# Shaping a nanobody against a DUF1064 protein

The target is a DUF1064 domain-containing protein. The site of interest is a surface of strands and loops, with part of a helix, rich in aromatic and aliphatic side chains and carrying some charged ones.

Target sequence: MNKLESEYAQRLEALKACGEIIWWSFESVKLRLADNTFYTPDFFVQRVDGSFEVHETKGFMRDDANVKLKVANEFFPWTFYLVRKEVGGFGWDIRKIGNKDF

Starting nanobody (VHH): EVQLVESGGGLVQAGGSLRLSCAASGFILRIPSMTWYRQAPGKEREWVAAIEDDGRTNYADSVKGRFTISRDNSKNTVYLQMNSLKPEDTAVYYCNVLAEIAPNVYEQYWGQGTQVTVSS

Computed backbone of the complex, before any changes:
């Protein structure tokens, strides 16, 4: 876990403590997309309502190397977020994947 | 190979009741969460209710007090009891199962969907 990921994990712990999420997992879960094809999220999160989310902390530009992320986003009914540090602040820039910004 | 079998949809008058069921079969280590979604024509798919393997339940605000989710872990089956049905509950209902098929390896499964139509 790098520095950015550790800082985001602290945010997720705060959300867990205030009752917005049940749990989160870092790079431990394999989600099967197809035969012998797996996607491992940076953060796999379950919200208190039982729904799942994926939070990706990498500052990726879209390219073919992110094919698994795109496939997973279309395949699962969950919300996928790109997470970056907010420029010039201490907050987080969290954007839903699947709009033109990604 | 895991399969989901849904049943219980149909046409019902407003104020009536229906019970949906969804049974998962095949080799599964455990199912941490079983979820119902619904999709009305021209609308996005909407989360309805979820039940965890420890029995904890959660509901969308629009269905609280009217719908009850339950599961039978011995049969890997989830149920949705729908009471006091309203025309706005009309949708195709889908069950979604996140199954652990090997240690730390998960796969989702969807049912084919079952139509629920509530007439006024």
């Amino acid at each position: 876990m790098n520095k950015l990921e550790s800082e985001y994990a602290q945010r997720l712990e705060a959300l867990k403590a205030c009752g917005e999420i049940i749990w989160w997992s870092f790079e431990s879960v394999k989600l099967r997309l197809a035969d012998n094809t797996f996607y491992t999220p940076d953060f796999f999160v379950q919200r208190v309502d039982g729904s799942f989310e994926v939070h990706e902390t990498k500052g990726f530009m879209r390219d073919d190397a992110n094919v698994k992320l795109k496939v997973a986003n279309e395949f699962f009914p969950w919300t996928f977020y790109l997470v970056r540090k907010e420029v010039g602040g201490f907050g987080w820039d969290i954007r839903k994947i699947g709009n033109k910004d990604f | 190979e895991v399969q989901l079998v849904e049943s219980g949809g149909g046409l019902v008058q407003a104020g009536g009741s229906l019970r949906l069921s969804c049974a998962a079969s095949g080799f599964i280590l455990r199912i941490p969460s079983m979820t119902w979604y619904r999709q009305a024509p021209g609308k996005e798919r909407e989360w309805v209710a979820a039940i965890e393997d420890d029995g904890r339940t959660n509901y969308a605000d629009s269905v609280k007090g009217r719908f009850t989710i339950s599961r039978d872990n011995s049969k890997n089956t989830v149920y949705l009891q729908m009471n006091s049905l309203k025309p706005e509950d009309t949708a195709v209902y889908y069950c979604n199962v996140l199954a652990e098929i090997a240690p730390n390896v998960y796969e989702q499964y969807w049912g084919q969907g079952t139509q629920v139509t509530v007439s006024s």

Numbering runs sequentially along each chain, with no antibody scheme. All structures and changes in binding described here come from computation, not measurement.

In the starting model, the binder's CDR3 loop forms backbone hydrogen bonds with target Lys30 and Arg32, CDR1 touches target Phe52, and CDR2 meets the target loop at Val48 and Asp49. Framework residues rest against target Asp49 and Pro77. Each variant is built on the best design so far and compared with it.

## 1. Positions 58 and 98

With aspartate in place of Asn58 and valine in place of Leu98, the model predicts impaired binding. Asn58, in CDR2, hydrogen-bonds to the backbone of target Val48 and touches Asp49, while Leu98, in CDR3, meets target Phe44, Phe52 and Trp78. The variant has no reliable pose, but aspartate may repel target Asp49, and valine may fall short of the rings. The starting design stays.

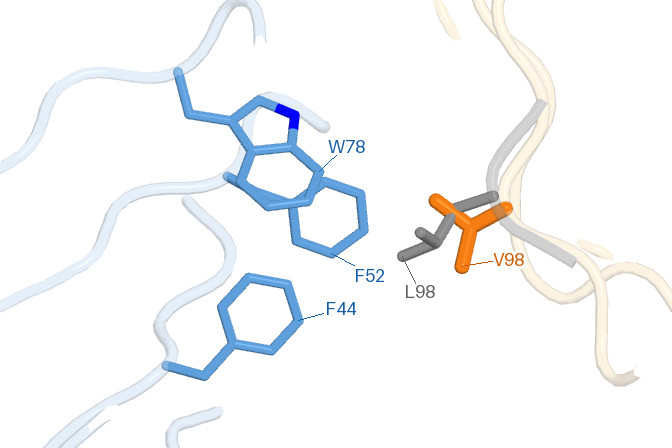
Valine in place of Leu98, overlaid on the earlier pose, with the old side chain gray, the new one orange, and target Phe44, Phe52 and Trp78 blue. Only one of the repeated predictions is pictured each time, with dashes for its possible hydrogen bonds; the discussion ignores those that don't recur across predictions.

## 2. Positions 58 and 106

As for phenylalanine in place of Asn58 and leucine in place of Tyr106, the binder is predicted to bind better. Phe58 gives up the hydrogen bond but lies against target Ile22, Asp49 and Gly50. Leu106, in CDR3, retains the contact with target Val29 and the backbone bonds to Lys30 and Arg32, and adds Leu31. The new nonpolar packing plausibly outweighs binder Leu98 losing touch with target Phe44 and Phe52. Both substitutions are carried forward, and neither can be credited alone.

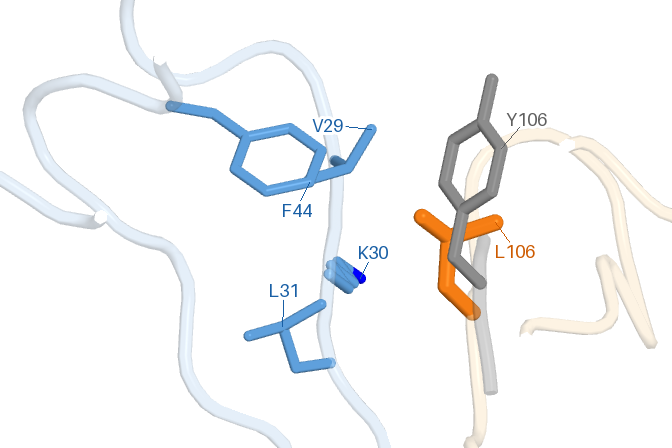
Leucine in place of Tyr106, beside target Val29, Lys30, Leu31 and Phe44.

## 3. Positions 56 and 106

The computed effect of serine in place of Arg56 and methionine in place of Leu106 on binding is strongly detrimental. Arg56, in CDR2, only grazes target Ile22 and Gln46, whereas Leu106 sits against target Val29 and Leu31. Flexible methionine may fit there less snugly, although no dependable pose is available to show it. Neither substitution is kept.

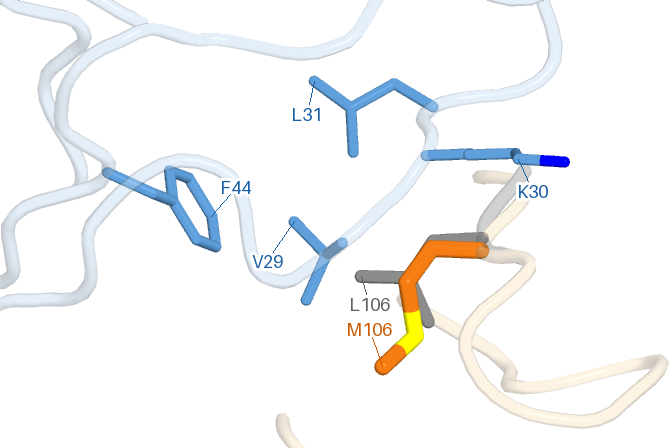
Methionine in place of Leu106, with target Val29, Lys30, Leu31 and Phe44.

## 4. Positions 101 and 107

With methionine in place of Ile101 and isoleucine in place of Glu107, predicted binding is far worse. Both original CDR3 residues touch target Arg32, and Glu107 forms a salt bridge with it. Isoleucine cannot pair with a positive charge, which may be why the variant cannot be placed with confidence. The pair is dropped.

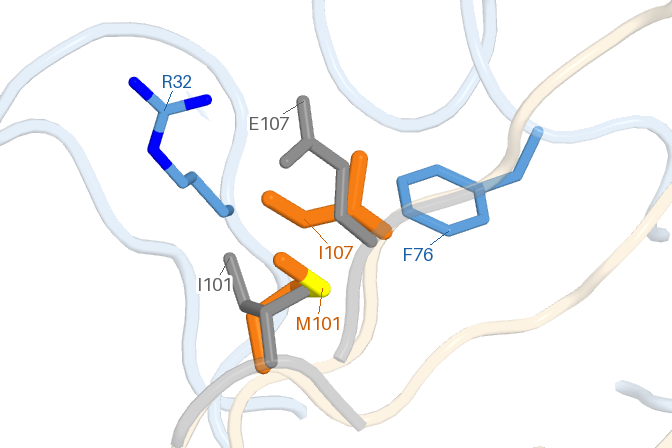
Isoleucine in place of Glu107 and methionine in place of Ile101, overlaid on the earlier pose near target Arg32 and Phe76.

## 5. Positions 56 and 58

For the variant with phenylalanine in place of Arg56 and isoleucine in place of Phe58, binding is expected to deteriorate sharply. Its pose is uncertain. Branched isoleucine may cover target Ile22, Asp49 and Gly50 less well than a flat ring, and the binder also loses a positive charge near this region. The best design so far stands.

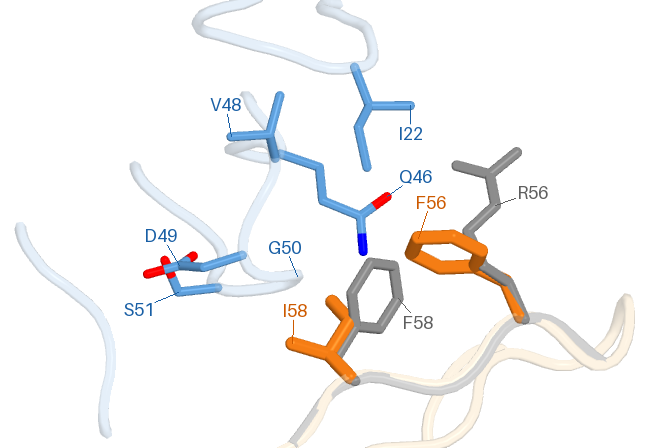
Isoleucine in place of Phe58 and phenylalanine in place of Arg56, overlaid on the earlier pose near target Ile22, Gln46 and Asp49.

## 6. Positions 32 and 101

The model predicts improved binding for tryptophan in place of Pro32 and methionine in place of Ile101. Binder Pro32, in CDR1, has no consistent contact, but tryptophan reaches target Trp23, Val29 and Phe44, a hydrophobic patch well suited to its broad ring. Met101 lets go of target Arg32, and binder Leu98 regains target Phe52.

The contacts point toward the tryptophan, though no variant isolates it. Both substitutions are kept. Since methionine is tolerated here, the loss of Glu107 becomes the likelier problem in variant 4.

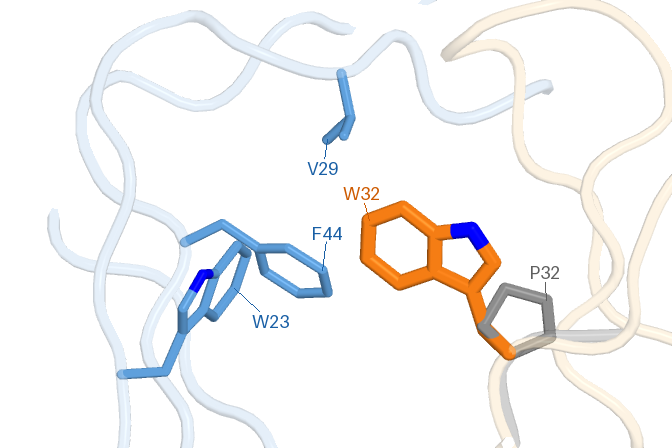
Tryptophan in place of Pro32, with target Trp23, Val29 and Phe44.

## 7. Positions 58 and 106

As for tyrosine in place of Phe58 and valine in place of Leu106, the binder ends up with far worse predicted binding. No trustworthy pose emerges. Tyrosine adds a hydroxyl near the target's Asp49 loop, while the shorter valine may not span target Val29 and Leu31. This variant alone cannot separate the two, and it is set aside.

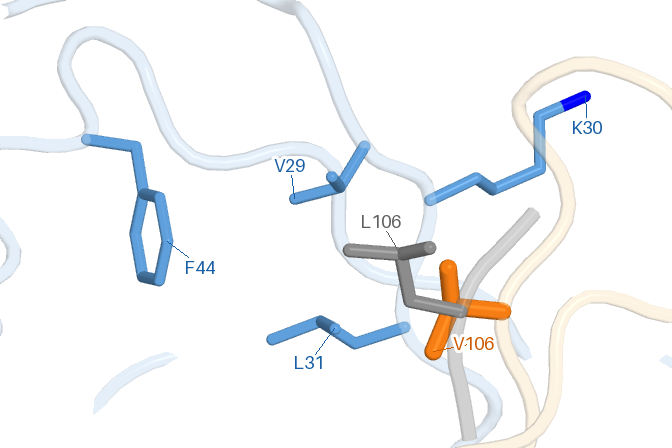
Valine in place of Leu106, near target Val29, Lys30, Leu31 and Phe44.

## 8. Positions 58 and 107

The modelled effect of tryptophan in place of Phe58 and valine in place of Glu107 on binding is very unfavorable. Valine cannot form the salt bridge to target Arg32, and tryptophan may be too bulky beside target Ile22 and Gly50. With the pose unresolved, either could be responsible. Neither goes forward.

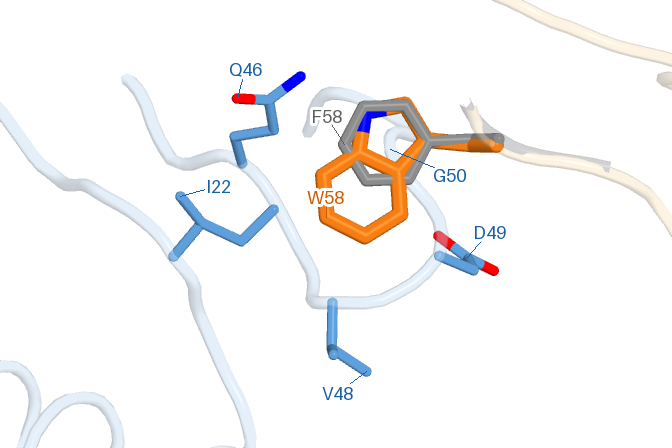
Tryptophan in place of Phe58, overlaid on the earlier pose by target Ile22, Asp49 and Gly50.

## 9. Positions 33 and 106

With threonine in place of Ser33 and phenylalanine in place of Leu106, computed binding is much worse. Both add bulk, one where CDR1 touches target Phe52 and the other against target Val29 and Leu31. Crowding is conceivable, but the starting design accommodates tyrosine at 106, so ring size alone is a weak explanation. The variant lacks a clear pose and is discarded.

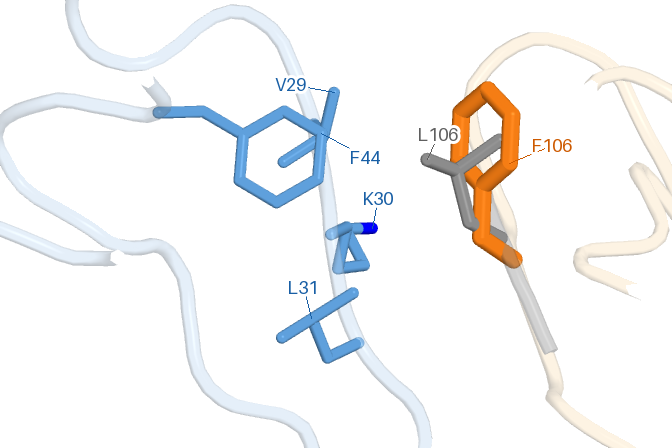
Phenylalanine in place of Leu106, beside target Val29, Lys30, Leu31 and Phe44.

## 10. Positions 58 and 98

For the variant with methionine in place of Phe58 and glutamine in place of Leu98, predicted binding falls steeply. The binder's placement is unreliable, so the reasons are inferred. Methionine removes the ring from the target's Asp49 loop, and glutamine brings a polar amide to target Phe52 and Trp78, where it may find no good partner. Both are rejected.

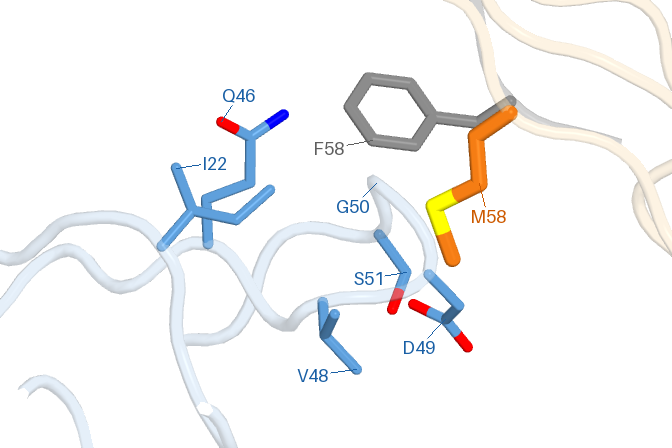
Methionine in place of Phe58, overlaid on the earlier pose by target Ile22, Asp49 and Gly50.

## 11. Positions 56 and 108

The model predicts severely impaired binding for threonine in place of Arg56 and phenylalanine in place of Gln108. Gln108, in CDR3, rests on target Phe75 and Phe76 and hydrogen-bonds to the Phe75 backbone. Phenylalanine might seem to suit such neighbours, but its ring cannot make that bond. Losing Arg56 may also matter, despite its light contacts. No convincing pose results, and the pair is dropped.

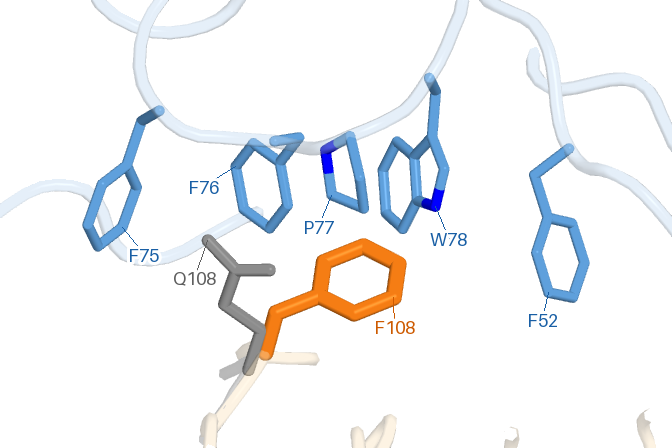
Phenylalanine in place of Gln108, overlaid on the earlier pose near target Phe75, Phe76 and Pro77.

## 12. Positions 104 and 106

As for arginine in place of Asn104 and histidine in place of Leu106, the binder is expected to bind far worse. Both original CDR3 residues bond to target Lys30 through the backbone, which new side chains could in principle preserve. However, arginine may be repelled by that lysine, and histidine is rather polar for target Val29 and Leu31. The pose is left in doubt, and neither substitution is retained.

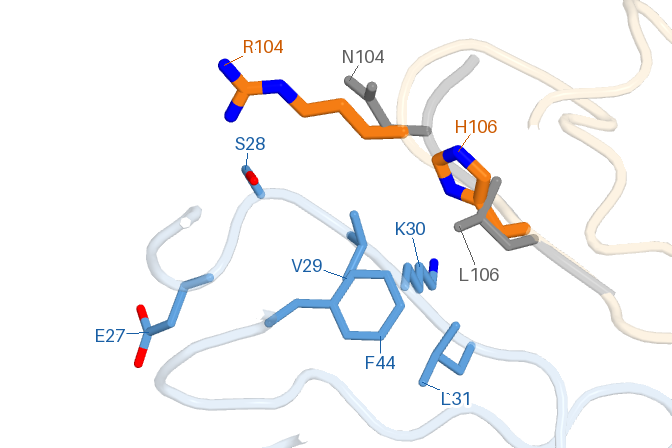
Histidine in place of Leu106 and arginine in place of Asn104, with target Glu27 through Leu31 and Phe44.

## 13. Positions 98 and 106

The predicted effect of phenylalanine in place of Leu98 and isoleucine in place of Leu106 on binding is highly detrimental. Both positions remain hydrophobic, so shape is the likelier issue. A ring may crowd target Phe52 and Trp78, and branching next to the backbone may fit poorly against target Val29 and Leu31. No firm pose confirms either idea. Both leucines stay.

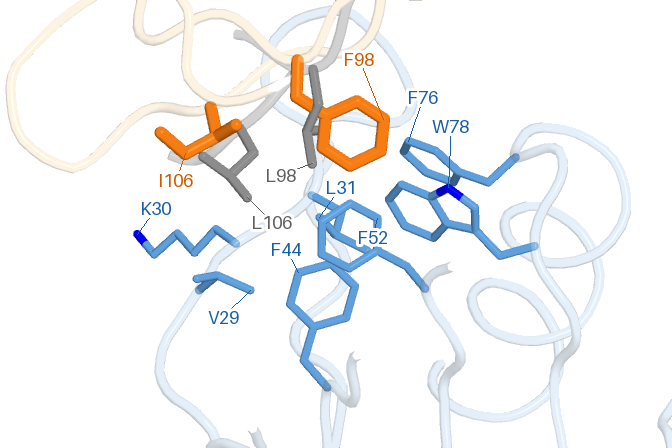
Isoleucine in place of Leu106 and phenylalanine in place of Leu98, overlaid on the earlier pose near target Val29, Leu31, Phe52 and Trp78.

## 14. Positions 52 and 58

With aspartate in place of Glu52 and tyrosine in place of Phe58, modelled binding is better. Binder Glu52, in CDR2, hydrogen-bonds to target Gln46, which the shorter aspartate merely brushes. Tyr58 keeps target Ile22, Asp49 and Gly50 and adds Val48, while binder Trp32 now also reaches target Phe52.

Broader packing may outweigh the lost bond, and both substitutions are carried forward. Tyrosine also appears in variant 7, which suggests that valine at 106 is the liability there, or that tyrosine needs the accompanying aspartate.

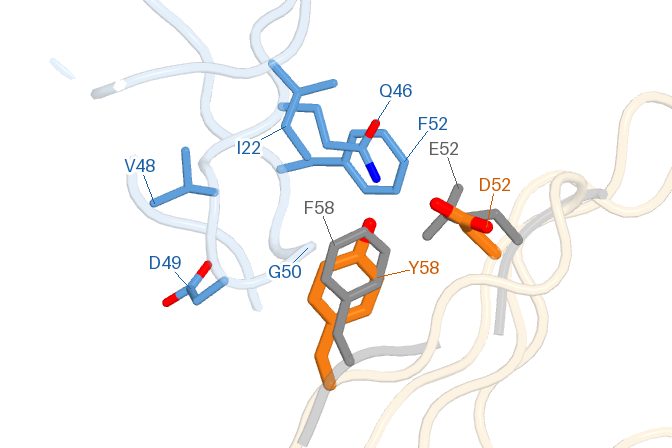
Tyrosine in place of Phe58 and aspartate in place of Glu52, with target Ile22, Gln46, Val48 and Asp49.

## 15. Positions 107 and 108

For the variant with tyrosine in place of Glu107 and arginine in place of Gln108, binding is predicted to deteriorate greatly. The binder loses the charge partner of target Arg32 and the amide that bonds to the target Phe75 backbone. It also gains a positive charge nearby, which may add repulsion. The variant has no credible pose and is not kept.

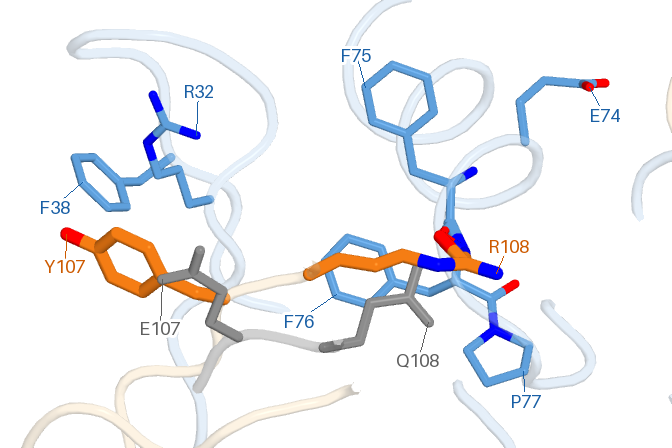
Arginine in place of Gln108 and tyrosine in place of Glu107, near target Arg32, Phe75 and Phe76.

## 16. Positions 32 and 107

The model predicts greatly impaired binding for tyrosine in place of Trp32 and tryptophan in place of Glu107. The smaller ring at 32 holds target Trp23 and Phe52 but loses Val29 and Phe44. Trp107 still touches target Arg32, without a salt bridge. The binder shifts, and its Gln108 no longer packs against target Phe75. These losses probably act together, and the best design so far is unchanged.

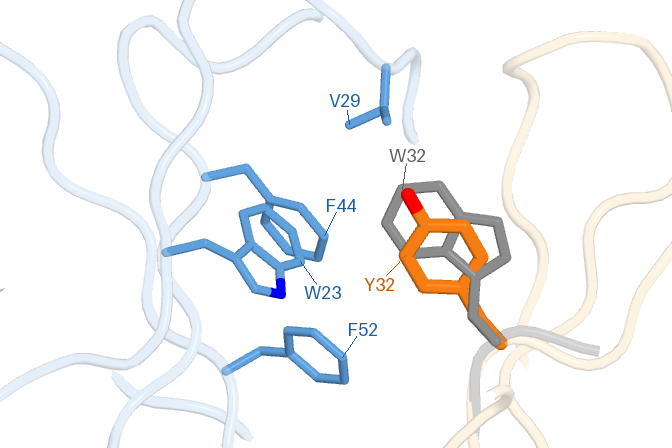
Tyrosine in place of Trp32, with target Trp23, Val29, Phe44 and Phe52.

## 17. Positions 58 and 106

As for arginine in place of Tyr58 and lysine in place of Leu106, computed binding ends up far worse. Arginine could in principle pair with target Asp49, but it sacrifices the ring's packing. Lysine puts a charge beside nonpolar target Val29 and Leu31, on a stretch that is already positive. Either may explain the lack of a settled pose. Both are discarded.

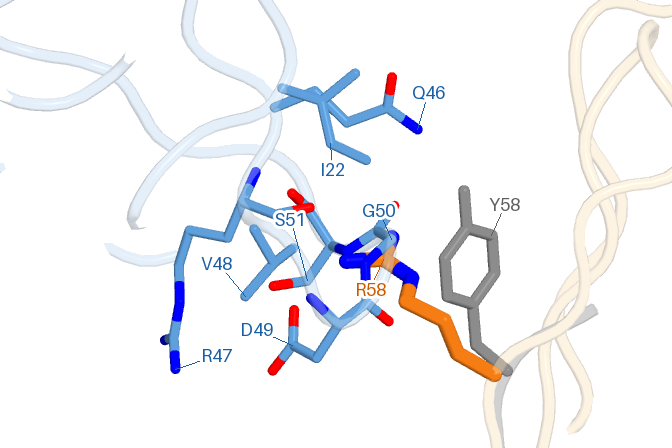
Arginine in place of Tyr58, overlaid on the earlier pose by target Ile22, Val48, Asp49 and Gly50.

## 18. Positions 98 and 105

The expected effect of tyrosine in place of Leu98 and aspartate in place of Val105 on binding is strongly unfavorable. Val105, in CDR3, lies against target Lys30 and Phe38. Aspartate might attract the lysine, but burying a charge beside the ring could cost more, and tyrosine may crowd target Phe52 and Trp78. The pose is too uncertain to tell, and neither is kept.

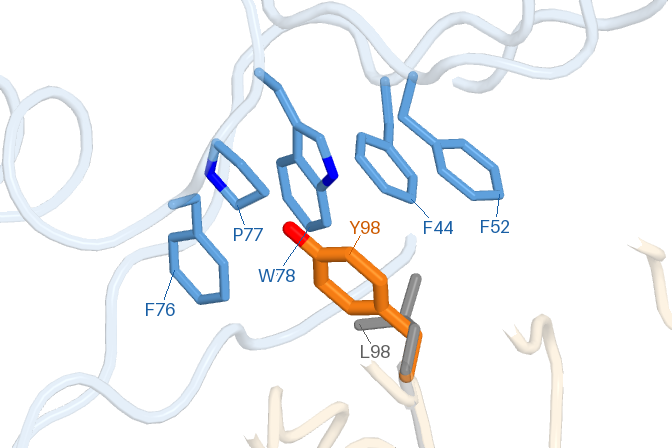
Tyrosine in place of Leu98, overlaid on the earlier pose near target Phe44, Phe52 and Trp78.

## The resulting design

The best design overall is variant 14: EVQLVESGGGLVQAGGSLRLSCAASGFILRIWSMTWYRQAPGKEREWVAAIDDDGRTYYADSVKGRFTISRDNSKNTVYLQMNSLKPEDTAVYYCNVLAEMAPNVLEQYWGQGTQVTVSS

It carries tryptophan in place of Pro32, aspartate in place of Glu52, tyrosine in place of Asn58, methionine in place of Ile101 and leucine in place of Tyr106. Its predicted binding is far better than that of the starting design, with moderate confidence in the modelled interface.

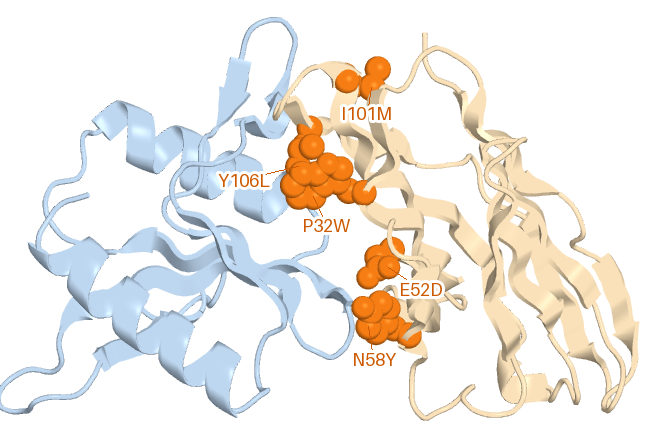
The final complex, with the target pale blue, the binder pale orange and the side chains that differ from the start as orange spheres.

## What this target wants from a binder

The predictions favor aromatic rings at two binder positions: tryptophan at 32, covering target Trp23, Val29, Phe44 and Phe52, and tyrosine or phenylalanine at 58, against target Ile22 and the Asp49 loop. Binder Asp52 and Met101 accompany these gains but make little contact, so their own value is unclear.

In CDR3, the favored designs keep backbone bonds from positions 104 and 106 to the target's Lys30 to Arg32 strand. They place leucine at 98 and 106 and valine at 105 for nonpolar packing, glutamate at 107 to pair with target Arg32, and glutamine at 108 to bond to the target Phe75 backbone. Framework Tyr37 and Trp110 rest on target Pro77.

The predictions disfavor removing the negative charge at 107, reshaping either leucine, or putting polar or charged groups at the nonpolar contacts. Every replacement of binder Arg56 also fares badly, which its faint contacts do not explain. Because all substitutions come in pairs, each of these preferences remains an inference about the individual position.